A methionine on a loop of the target, a histidine kinase from the TACK group, lay at the centre of the site studied here. The binder was an antibody Fv, and the target sequence may represent just one domain of the kinase.

Target: MSKQLTVGDIMTSPVVTVLFSDPVIAAVNKMITHDIGAVIVMMGGQPAGIITERDILKKIIMEGRDPKKTMCQDIMTKPLVTVESDTPVARALALMKEKDIRRLPVVKMGRLVGIVTEKDIIRKII

Starting antibody: VH: QVQLVQSGAEVKKPGSSVKVSCKASGGNFNTYNFSWVRQAPGQGLEYLGYISLLLGTARYNQKFKGRVTITADKSTSTAYMELSSLRSEDTAVYYCARTDFGENEANDKLYWGQGTMVTVSS VL: DVVMTQSPLSLPVTLGQPASISCRSSQSLVDKHGTNELYWFQQRPGQSPRRLIYKASNRFSGVPDRFSGSGSGTDFTLKISRVEAEDVGVYYCMQEVGSFLTFGQGTKLEIK

Here is the predicted structure of the unmutated complex.
Amino acid sequence: MSKQLTVGDIMTSPVVTVLFSDPVIAAVNKMITHDIGAVIVMMGGQPAGIITERDILKKIIMEGRDPKKTMCQDIMTKPLVTVESDTPVARALALMKEKDIRRLPVVKMGRLVGIVTEKDIIRKII
Amino acid sequence: QVQLVQSGAEVKKPGSSVKVSCKASGGNFNTYNFSWVRQAPGQGLEYLGYISLLLGTARYNQKFKGRVTITADKSTSTAYMELSSLRSEDTAVYYCARTDFGENEANDKLYWGQGTMVTVSS
Amino acid sequence: DVVMTQSPLSLPVTLGQPASISCRSSQSLVDKHGTNELYWFQQRPGQSPRRLIYKASNRFSGVPDRFSGSGSGTDFTLKISRVEAEDVGVYYCMQEVGSFLTFGQGTKLEIK
Repeated sequence: MSKQLTVGDIMTSPVVTVLFSDPVIAAVNKMITHDIGAVIVMMGGQPAGIITERDILKKIIMEGRDPKKTMCQDIMTKPLVTVESDTPVARALALMKEKDIRRLPVVKMGRLVGIVTEKDIIRKII
Repeated sequence: QVQLVQSGAEVKKPGSSVKVSCKASGGNFNTYNFSWVRQAPGQGLEYLGYISLLLGTARYNQKFKGRVTITADKSTSTAYMELSSLRSEDTAVYYCARTDFGENEANDKLYWGQGTMVTVSS
Repeated sequence: DVVMTQSPLSLPVTLGQPASISCRSSQSLVDKHGTNELYWFQQRPGQSPRRLIYKASNRFSGVPDRFSGSGSGTDFTLKISRVEAEDVGVYYCMQEVGSFLTFGQGTKLEIK
């Protein structure tokens, strides 16, 4: 009997992160240097939230806020939806659809270990 | 300095439930991840599950299917483990443990409660 | 699920001599990144367990360098190069690959 493919099997590691108290400009720098559309915001070693490029546009640019003076915790999306690393990819896709999200941080016993995207799962199915 | 104080010993009858508390004192409000482990007399360790206080999510060992419930109260920094439908084989010392994640795994810190003896007898 | 089998279950050792504890899993503990999800714990008499080794071969901070872990796949070893009086206790391996954590039966190390 073949094993089910899990999010742990396909996730991207290590995860690009910022601290909750970091200025938003640090998140922007990470997005640019790593060529990614989102970063995970960490609080005390645990994933607390997510910041996307769309969040930057909506919450910083459109609101006229200074990204050097605004903390990541002030604009991050919370509560953060996560999955355990042994979660089957089919269940992860279902959760993404239910929550209308395209990215899931992956945890193992509460520790952030990766991130999986809808695109990553679709590529593995094909 | 982190200290974990568990509720006192309990004697229970078969078929009843027990709820053990684990209060963290001192330390940081920002992160709590509590695990529960038990050790029957003269036996090895057995993992029950964990809760992430920040995320409010819990995960259980499937061997206990439906009998273990792990909850937490962030405002009091207290984790709880409830074991239902008790059997004599559930007689054990129940430990809570808190993991503070470091920058990498080498720097993780693990703190243990003092243990709570639960005796199941008729 | 993943069964962890330790040997020996009782290990009397002369002070200053090496000790070796074996742990075998019922299935491979290697993840797709080549990492062995195997951990070692020490429980001294009357104390709570503490972590020694993570991912088969890495010491946690504060663990003396006389402790070392090795192995891959299904067979793992914890070695103590020179046993000291404070090393008395029970040693457990633990896996973190399956749907829940499981421990070995424990190896009781004693000074003879």

Structures and outcomes alike were computed, not measured, with each mutation judged by how a structure prediction model rated the interface. Residues are numbered sequentially along each chain, not by an antibody scheme.

At the start, that methionine, Met109, sat against heavy-chain Tyr47 and Tyr50 and light-chain Leu101. Salt bridges joined heavy-chain Arg59 to target Glu84 and Asp86, heavy-chain Asp108 to target Arg111, and light-chain Glu37 to target Lys108. This antibody was the first working design, meaning the best so far, on which new mutations were made.

## Design 1: heavy-chain 30 and 50

Heavy-chain Asn30→Trp and Tyr50→His were made together. Asn30, in CDR-H1, had no consistent contact. Tyr50, in CDR-H2, lay against target Glu84 and Met109 and hydrogen-bonded to Glu84 and the Gly110 backbone.

Predicted affinity was essentially unchanged, and neither mutation was kept. Trp30 reached target Met43, and light-chain Glu96 gained contact with Met109, while His50 retained only the Met109 contact. New packing may have offset the lost hydrogen bonds.

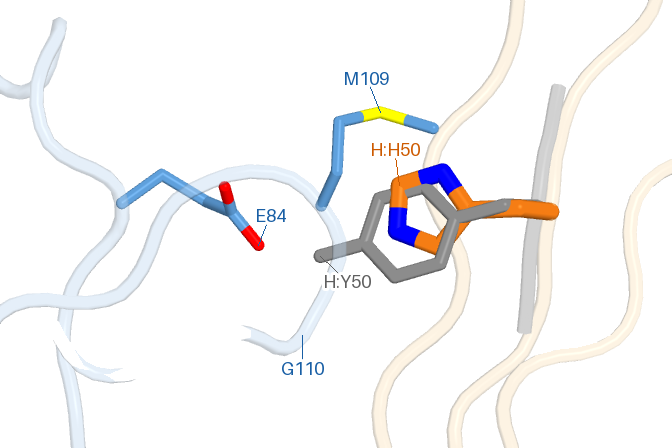
Heavy-chain Tyr50→His, with the old side chain in gray, the new one in orange, and target Glu84, Met109 and Gly110 in blue. In every panel, a dashed line is a polar contact in that particular model; the text counts only contacts that most of the models share.

## Design 2: heavy-chain 50

Heavy-chain Tyr50→Val put a short, branched side chain in place of the ring that met target Glu84, Met109 and Gly110.

Predicted affinity fell sharply, so Tyr50 stayed. The model could not place the antibody reliably, leaving no new contacts to interpret. Valine may have been too short to cover Met109 as tyrosine and histidine had.

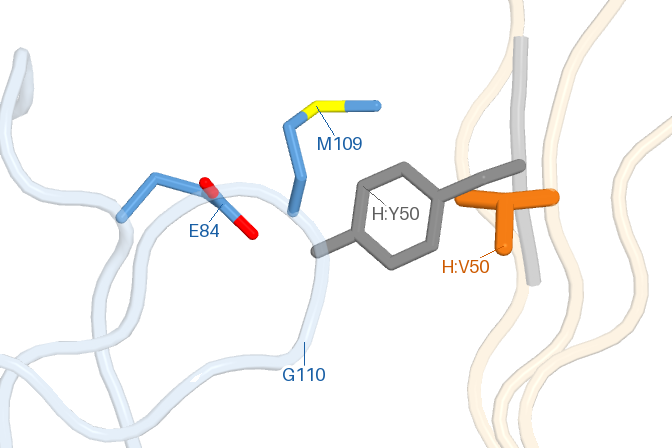
Heavy-chain Tyr50→Val, shown with target Glu84, Met109 and Gly110.

## Design 3: heavy-chain 101

Heavy-chain Phe101→Tyr added a hydroxyl to a CDR-H3 ring that rested on target Gly45, Gln46, Gly110 and Arg111.

By the model, this design was far less likely to bind, and it was dropped. No dependable arrangement of the complex emerged. A hydroxyl is costly to bury without a hydrogen-bond partner, and it may have found none in these surroundings.

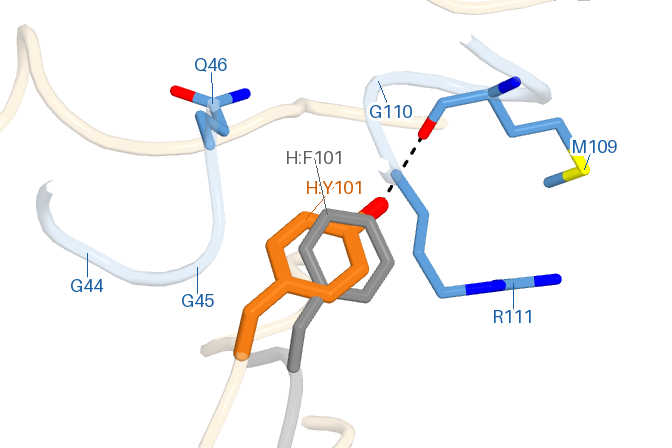
Heavy-chain Phe101→Tyr, shown with target Gly45, Gln46, Met109, Gly110 and Arg111.

## Design 4: light-chain 32 and 99

Light-chain Lys32→Val was paired with light-chain Ser99→Lys. Lys32, in CDR-L1, lay against target Asp9 and hydrogen-bonded to its backbone. Ser99, in CDR-L3, only grazed target Asp86.

The pair scored about level with the working design and was set aside. Val32 still touched Asp9, without the hydrogen bond, and Lys99 remained at the fringe of Asp86. Placing opposite charges near each other had not been enough to form a salt bridge.

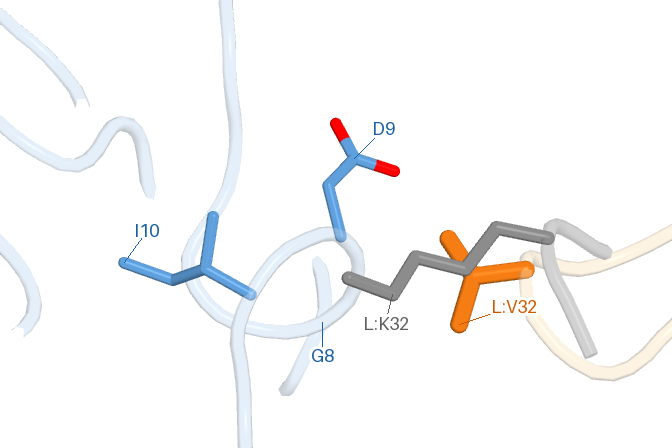
Light-chain Lys32→Val beside target Gly8, Asp9 and Ile10.

## Design 5: heavy-chain 33

Heavy-chain Asn33→Val removed a CDR-H1 amide that hydrogen-bonded to the backbone of target Met109.

Predicted affinity rose, and this became the working design. Val33 merely brushed target Gln46, Met109 and Gly110, so its contacts did not explain the gain. An amide must shed water to enter an interface, and perhaps its hydrogen bond had not repaid that cost.

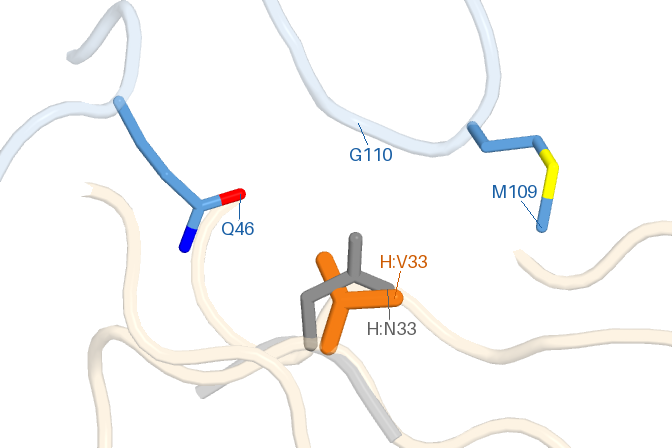
Heavy-chain Asn33→Val near target Gln46, Met109 and Gly110.

## Design 6: heavy-chain 55

Heavy-chain Leu55→Ile moved the branch point of a CDR-H2 side chain in faint contact with target Pro47, Leu80, Thr82 and Val107.

The mutation was predicted to be harmless but brought no gain, so Leu55 remained. Ile55 settled against target Pro47, Thr82 and Gly110, while heavy-chain Thr31 lost contact with target Gly44. These shifts may have cancelled out.

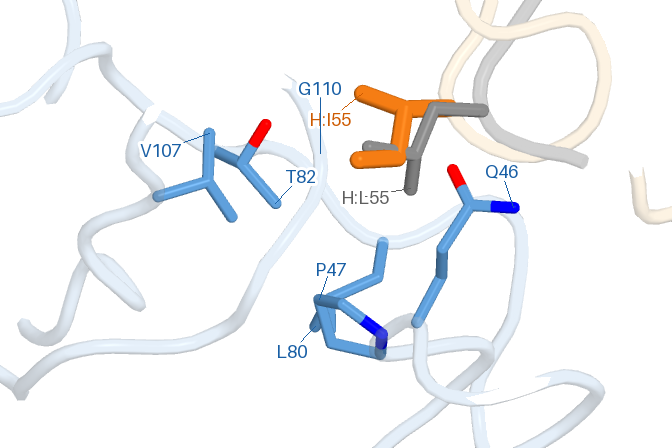
Heavy-chain Leu55→Ile among target Pro47, Leu80, Thr82, Val107 and Gly110.

## Design 7: heavy-chain 54 and 101

Heavy-chain Leu54→Asn and Phe101→Thr introduced small polar side chains. Leu54 had covered target Gln46 and Ala48, and Phe101 had spanned target Gly45, Gln46, Gly110 and Arg111.

The result scored far below the working design and was discarded. Its position on the target was too uncertain to read. Removing so much nonpolar surface around Gln46 was a plausible cause, though neither mutation could be blamed alone.

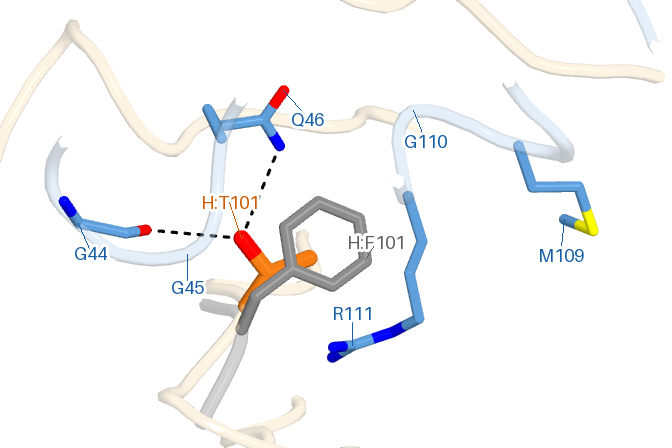
Heavy-chain Phe101→Thr, shown with target Gly45, Gln46, Gly110 and Arg111.

## Design 8: heavy-chain 50 and light-chain 32

Heavy-chain Tyr50→Ile came with light-chain Lys32→His. In the working design, Tyr50 hydrogen-bonded to target Glu84 and touched Met109, while Lys32 leaned on target Asp9.

Predicted affinity held steady, and neither mutation was adopted. Ile50 kept the Met109 contact without the hydrogen bond, His32 stayed on Asp9, and heavy-chain Val33 closed against target Gln46. Reaching Met109 seemed to matter more than bonding to Glu84. Isoleucine's extra carbon might explain its contrast with valine in design 2, although those designs also differed elsewhere.

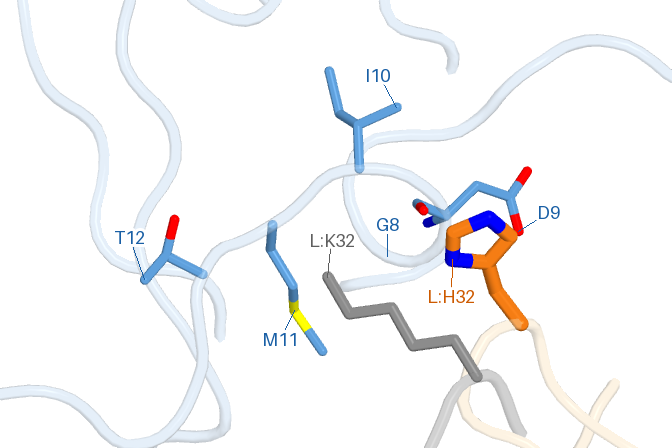
Light-chain Lys32→His beside the target stretch from Gly8 to Thr12.

## Design 9: heavy-chain 101

Heavy-chain Phe101→Tyr was tried again, now with heavy-chain Val33 present. The phenylalanine still lay across target Gly45, Gln46, Gly110 and Arg111.

This time predicted affinity increased, and Tyr101 joined the working design. It retained contact with Gly45, Gln46 and Arg111 and hydrogen-bonded to the target Met109 backbone, while heavy-chain Leu55 met target Pro47. Only position 33 separated this design from design 3. Asn33 had bonded to the backbone of that same methionine, so its removal probably freed a place for the hydroxyl. A mutation's effect can depend strongly on its neighbours.

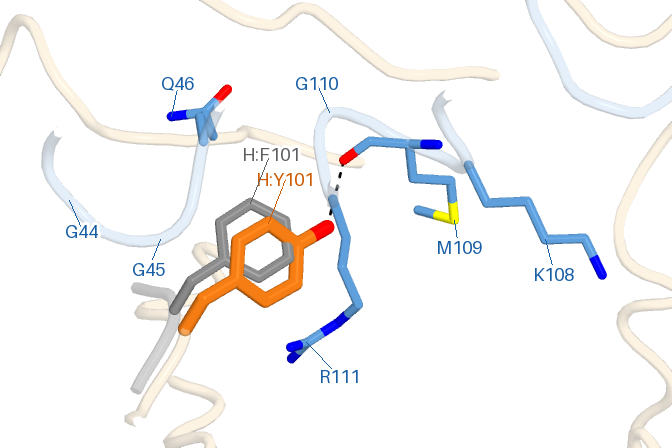
Heavy-chain Phe101→Tyr with target Gly45, Gln46, Met109, Gly110 and Arg111.

## Design 10: heavy-chain 99 and light-chain 32

Heavy-chain Thr99→His was combined with light-chain Lys32→Tyr. Thr99, in CDR-H3, had no stable partner on the target. Lys32 touched target Asp9 and, at this stage, hydrogen-bonded to the target Met11 backbone.

The combination was predicted to be helpful, and both mutations were carried forward. His99 reached target Met109, while Tyr32 lay against Asp9 and hydrogen-bonded to target Lys124. Fuller enclosure of the methionine, the new hydrogen bond, or both could have accounted for the gain.

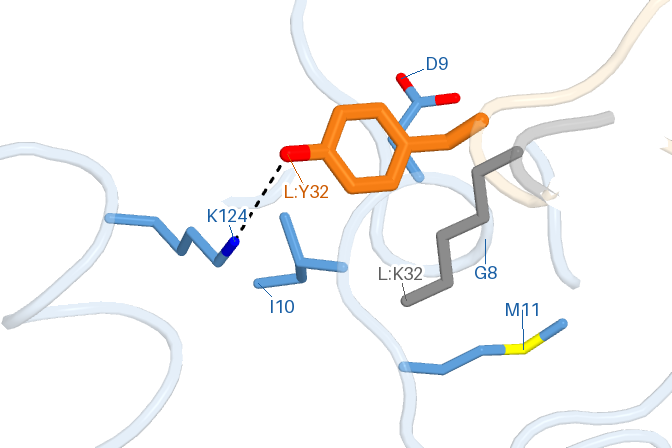
Light-chain Lys32→Tyr with target Asp9, Met11 and Lys124.

## Design 11: light-chain 33

Light-chain His33→Phe altered a CDR-L1 residue that skimmed target Gly8, Asp9 and Met11.

Predicted affinity decreased, and His33 was retained. Phe33 pressed against Met11, and the light-chain Ser99 backbone gained a hydrogen bond to target Asp86, so the contacts offered no explanation. A polar ring may simply have suited this edge of the site better.

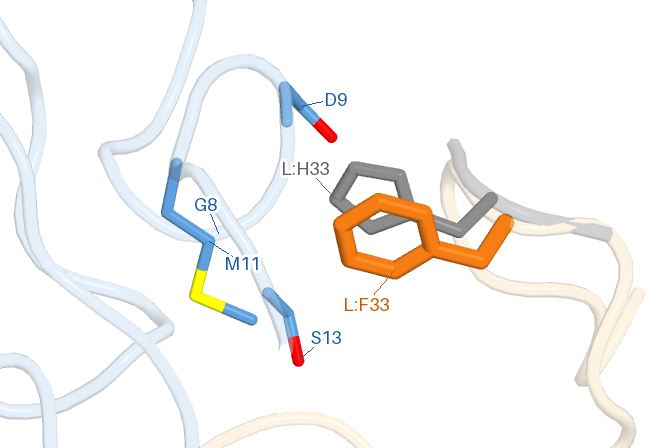
Light-chain His33→Phe near target Gly8, Asp9, Met11 and Ser13.

## Design 12: heavy-chain 31

Heavy-chain Thr31→Ile changed a CDR-H1 residue that touched target Met43 and hydrogen-bonded through its own backbone to target Gln46.

By the model, the design was about as likely to bind as before, and Thr31 stayed. Ile31 preserved both interactions, and light-chain Ser99 gained a hydrogen bond to target Asp86. The tolerance probably arose because the backbone bond needed no particular side chain, and either residue could meet Met43.

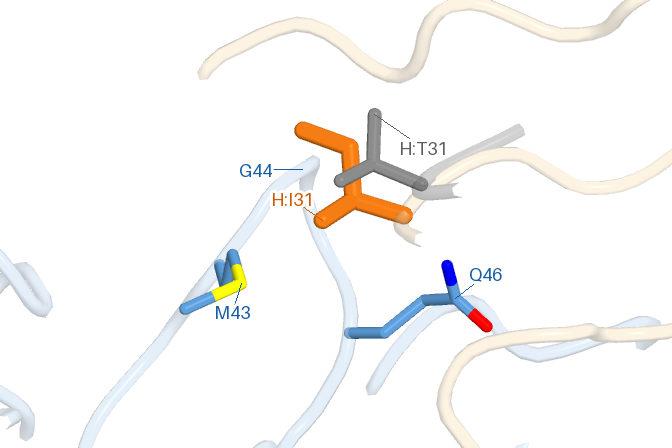
Heavy-chain Thr31→Ile beside target Met43, Gly44 and Gln46.

## Design 13: heavy-chain 99

Heavy-chain His99→Trp enlarged the ring resting on target Met109.

The mutation was predicted to be harmful and was rejected. Trp99 still touched Met109, and heavy-chain Tyr101 gained contact with target Gly110, but heavy-chain Leu55 lost target Val107. The bulky indole may have crowded the pocket and shifted the target loop.

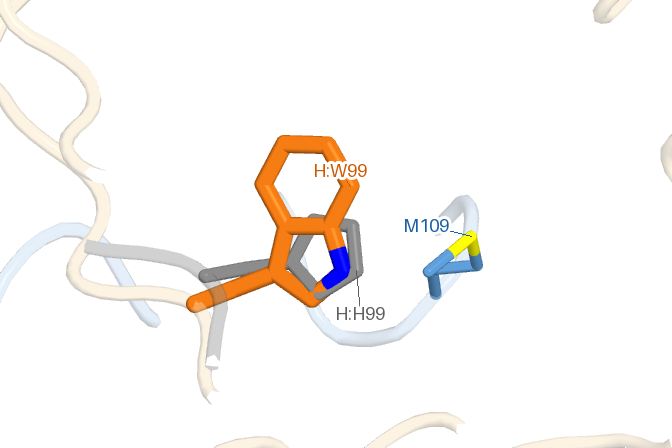
Heavy-chain His99→Trp next to target Met109.

## Design 14: light-chain 99

Light-chain Ser99→Gly removed a side chain that scarcely reached target Asp86.

Predicted affinity hardly moved, and the working design stood. Gly99 made only glancing contact with target Lys108 and Met109. Together with design 4, this suggested that the side chain here contributed little.

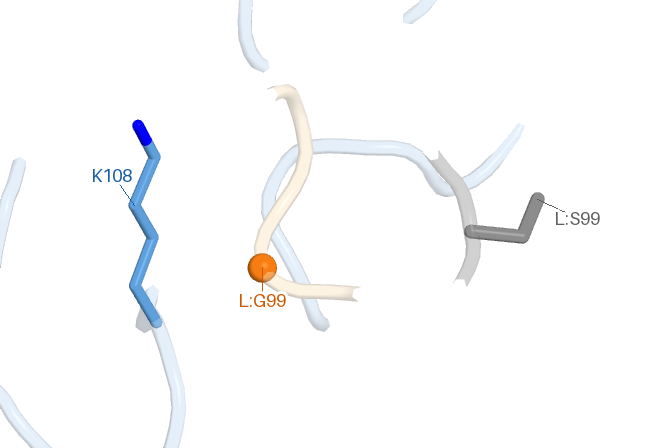
Light-chain Ser99→Gly near target Lys108, with the old binder overlaid on the new pose.

## Design 15: heavy-chain 52 and light-chain 32

Heavy-chain Ser52→Thr accompanied the light-chain reversion Tyr32→Lys. Ser52, in CDR-H2, hydrogen-bonded to target Gln46, while Tyr32 touched target Asp9 and bonded to target Lys124.

The pair scored below the working design and was not kept. Thr52 lost the Gln46 bond, and Lys32, still against Asp9, exchanged the Lys124 bond for one to the Asp9 backbone. Heavy-chain Leu55 also left target Pro47, while heavy-chain Tyr101 gained target Gly110. Either lost bond could have mattered, as could returning a positive charge near Lys124.

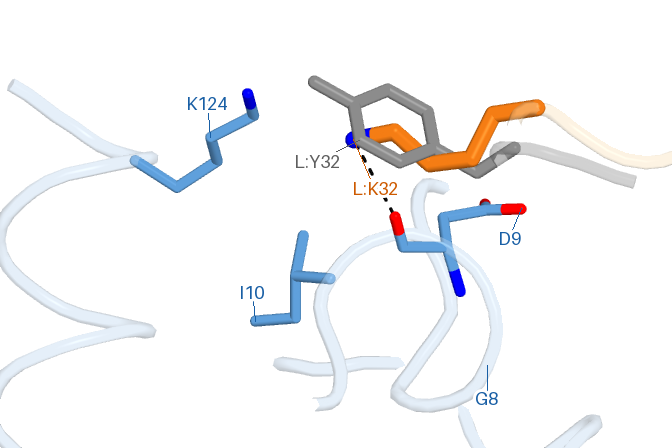
Light-chain Tyr32→Lys with target Gly8, Asp9, Ile10 and Lys124.

## Design 16: heavy-chain 54

Heavy-chain Leu54→Tyr put an aromatic ring where leucine lay against target Met43, Gln46 and Ala48.

Predicted affinity fell, and Leu54 was retained. Tyr54 touched Met43 and Gln46 but not Ala48. Heavy-chain Thr31 also lost its backbone bond to Gln46, and heavy-chain His99 lost target Met109. The longer side chain probably fitted poorly and nudged neighbouring loops out of place.

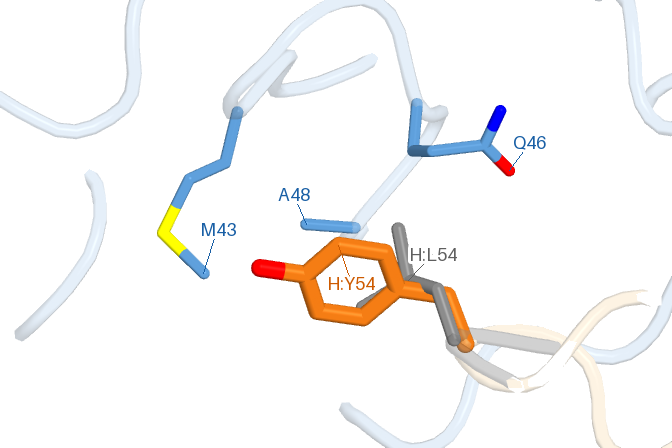
Heavy-chain Leu54→Tyr beside target Met43, Gln46 and Ala48.

## The final design

Design 10 was the best overall, carrying heavy-chain Asn33→Val, Thr99→His and Phe101→Tyr with light-chain Lys32→Tyr. It scored far above the starting antibody, although its interface was predicted with only moderate confidence.

Final antibody: VH: QVQLVQSGAEVKKPGSSVKVSCKASGGNFNTYVFSWVRQAPGQGLEYLGYISLLLGTARYNQKFKGRVTITADKSTSTAYMELSSLRSEDTAVYYCARHDYGENEANDKLYWGQGTMVTVSS VL: DVVMTQSPLSLPVTLGQPASISCRSSQSLVDYHGTNELYWFQQRPGQSPRRLIYKASNRFSGVPDRFSGSGSGTDFTLKISRVEAEDVGVYYCMQEVGSFLTFGQGTKLEIK

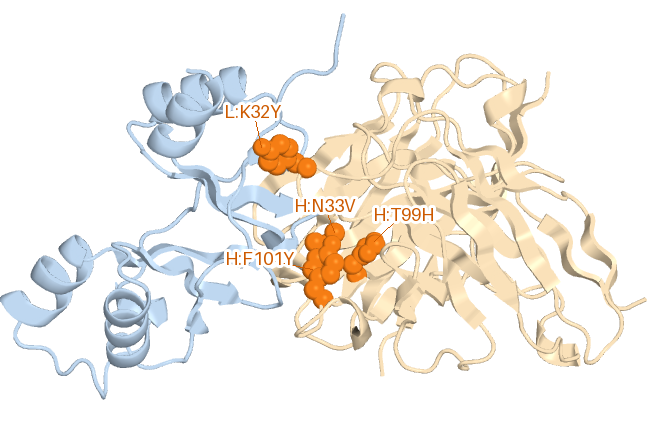
The whole final complex, with the target in pale blue, the binder in pale orange, and side chains that differ from the start as orange spheres.

## What the target asked of a binder

The predictions favored a snug enclosure for target Met109, built from heavy-chain Tyr47, Tyr50, His99 and Tyr101. Tyr101 also bonded to the methionine's backbone, but helped only once heavy-chain Asn33 had become valine. Heavy-chain position 50 appeared to need enough bulk to reach Met109, which histidine and isoleucine also supplied in paired mutations.

Around target Met43, Gln46 and Ala48, the favored arrangement had leucine at heavy-chain 54, with hydrogen bonds to Gln46 from heavy-chain Ser52 and the Thr31 backbone. Light-chain Tyr32 linked target Asp9 and Lys124, though its contribution was never isolated. The salt bridges from heavy-chain Arg59 and Asp108 and light-chain Glu37 persisted, but were not tested by mutation. Heavy-chain 31 and 55 and light-chain 99 tolerated the changes tried.

On the heavy chain, the predictions argued against valine at 50, small polar residues at 54 and 101 together, Tyr101 alongside Asn33, and the added bulk of Tyr54 or Trp99. They also disfavored light-chain Phe33, and heavy-chain Thr52 combined with light-chain Lys32. Fit with neighbouring residues appeared to matter more to predicted affinity than size or extra contact alone.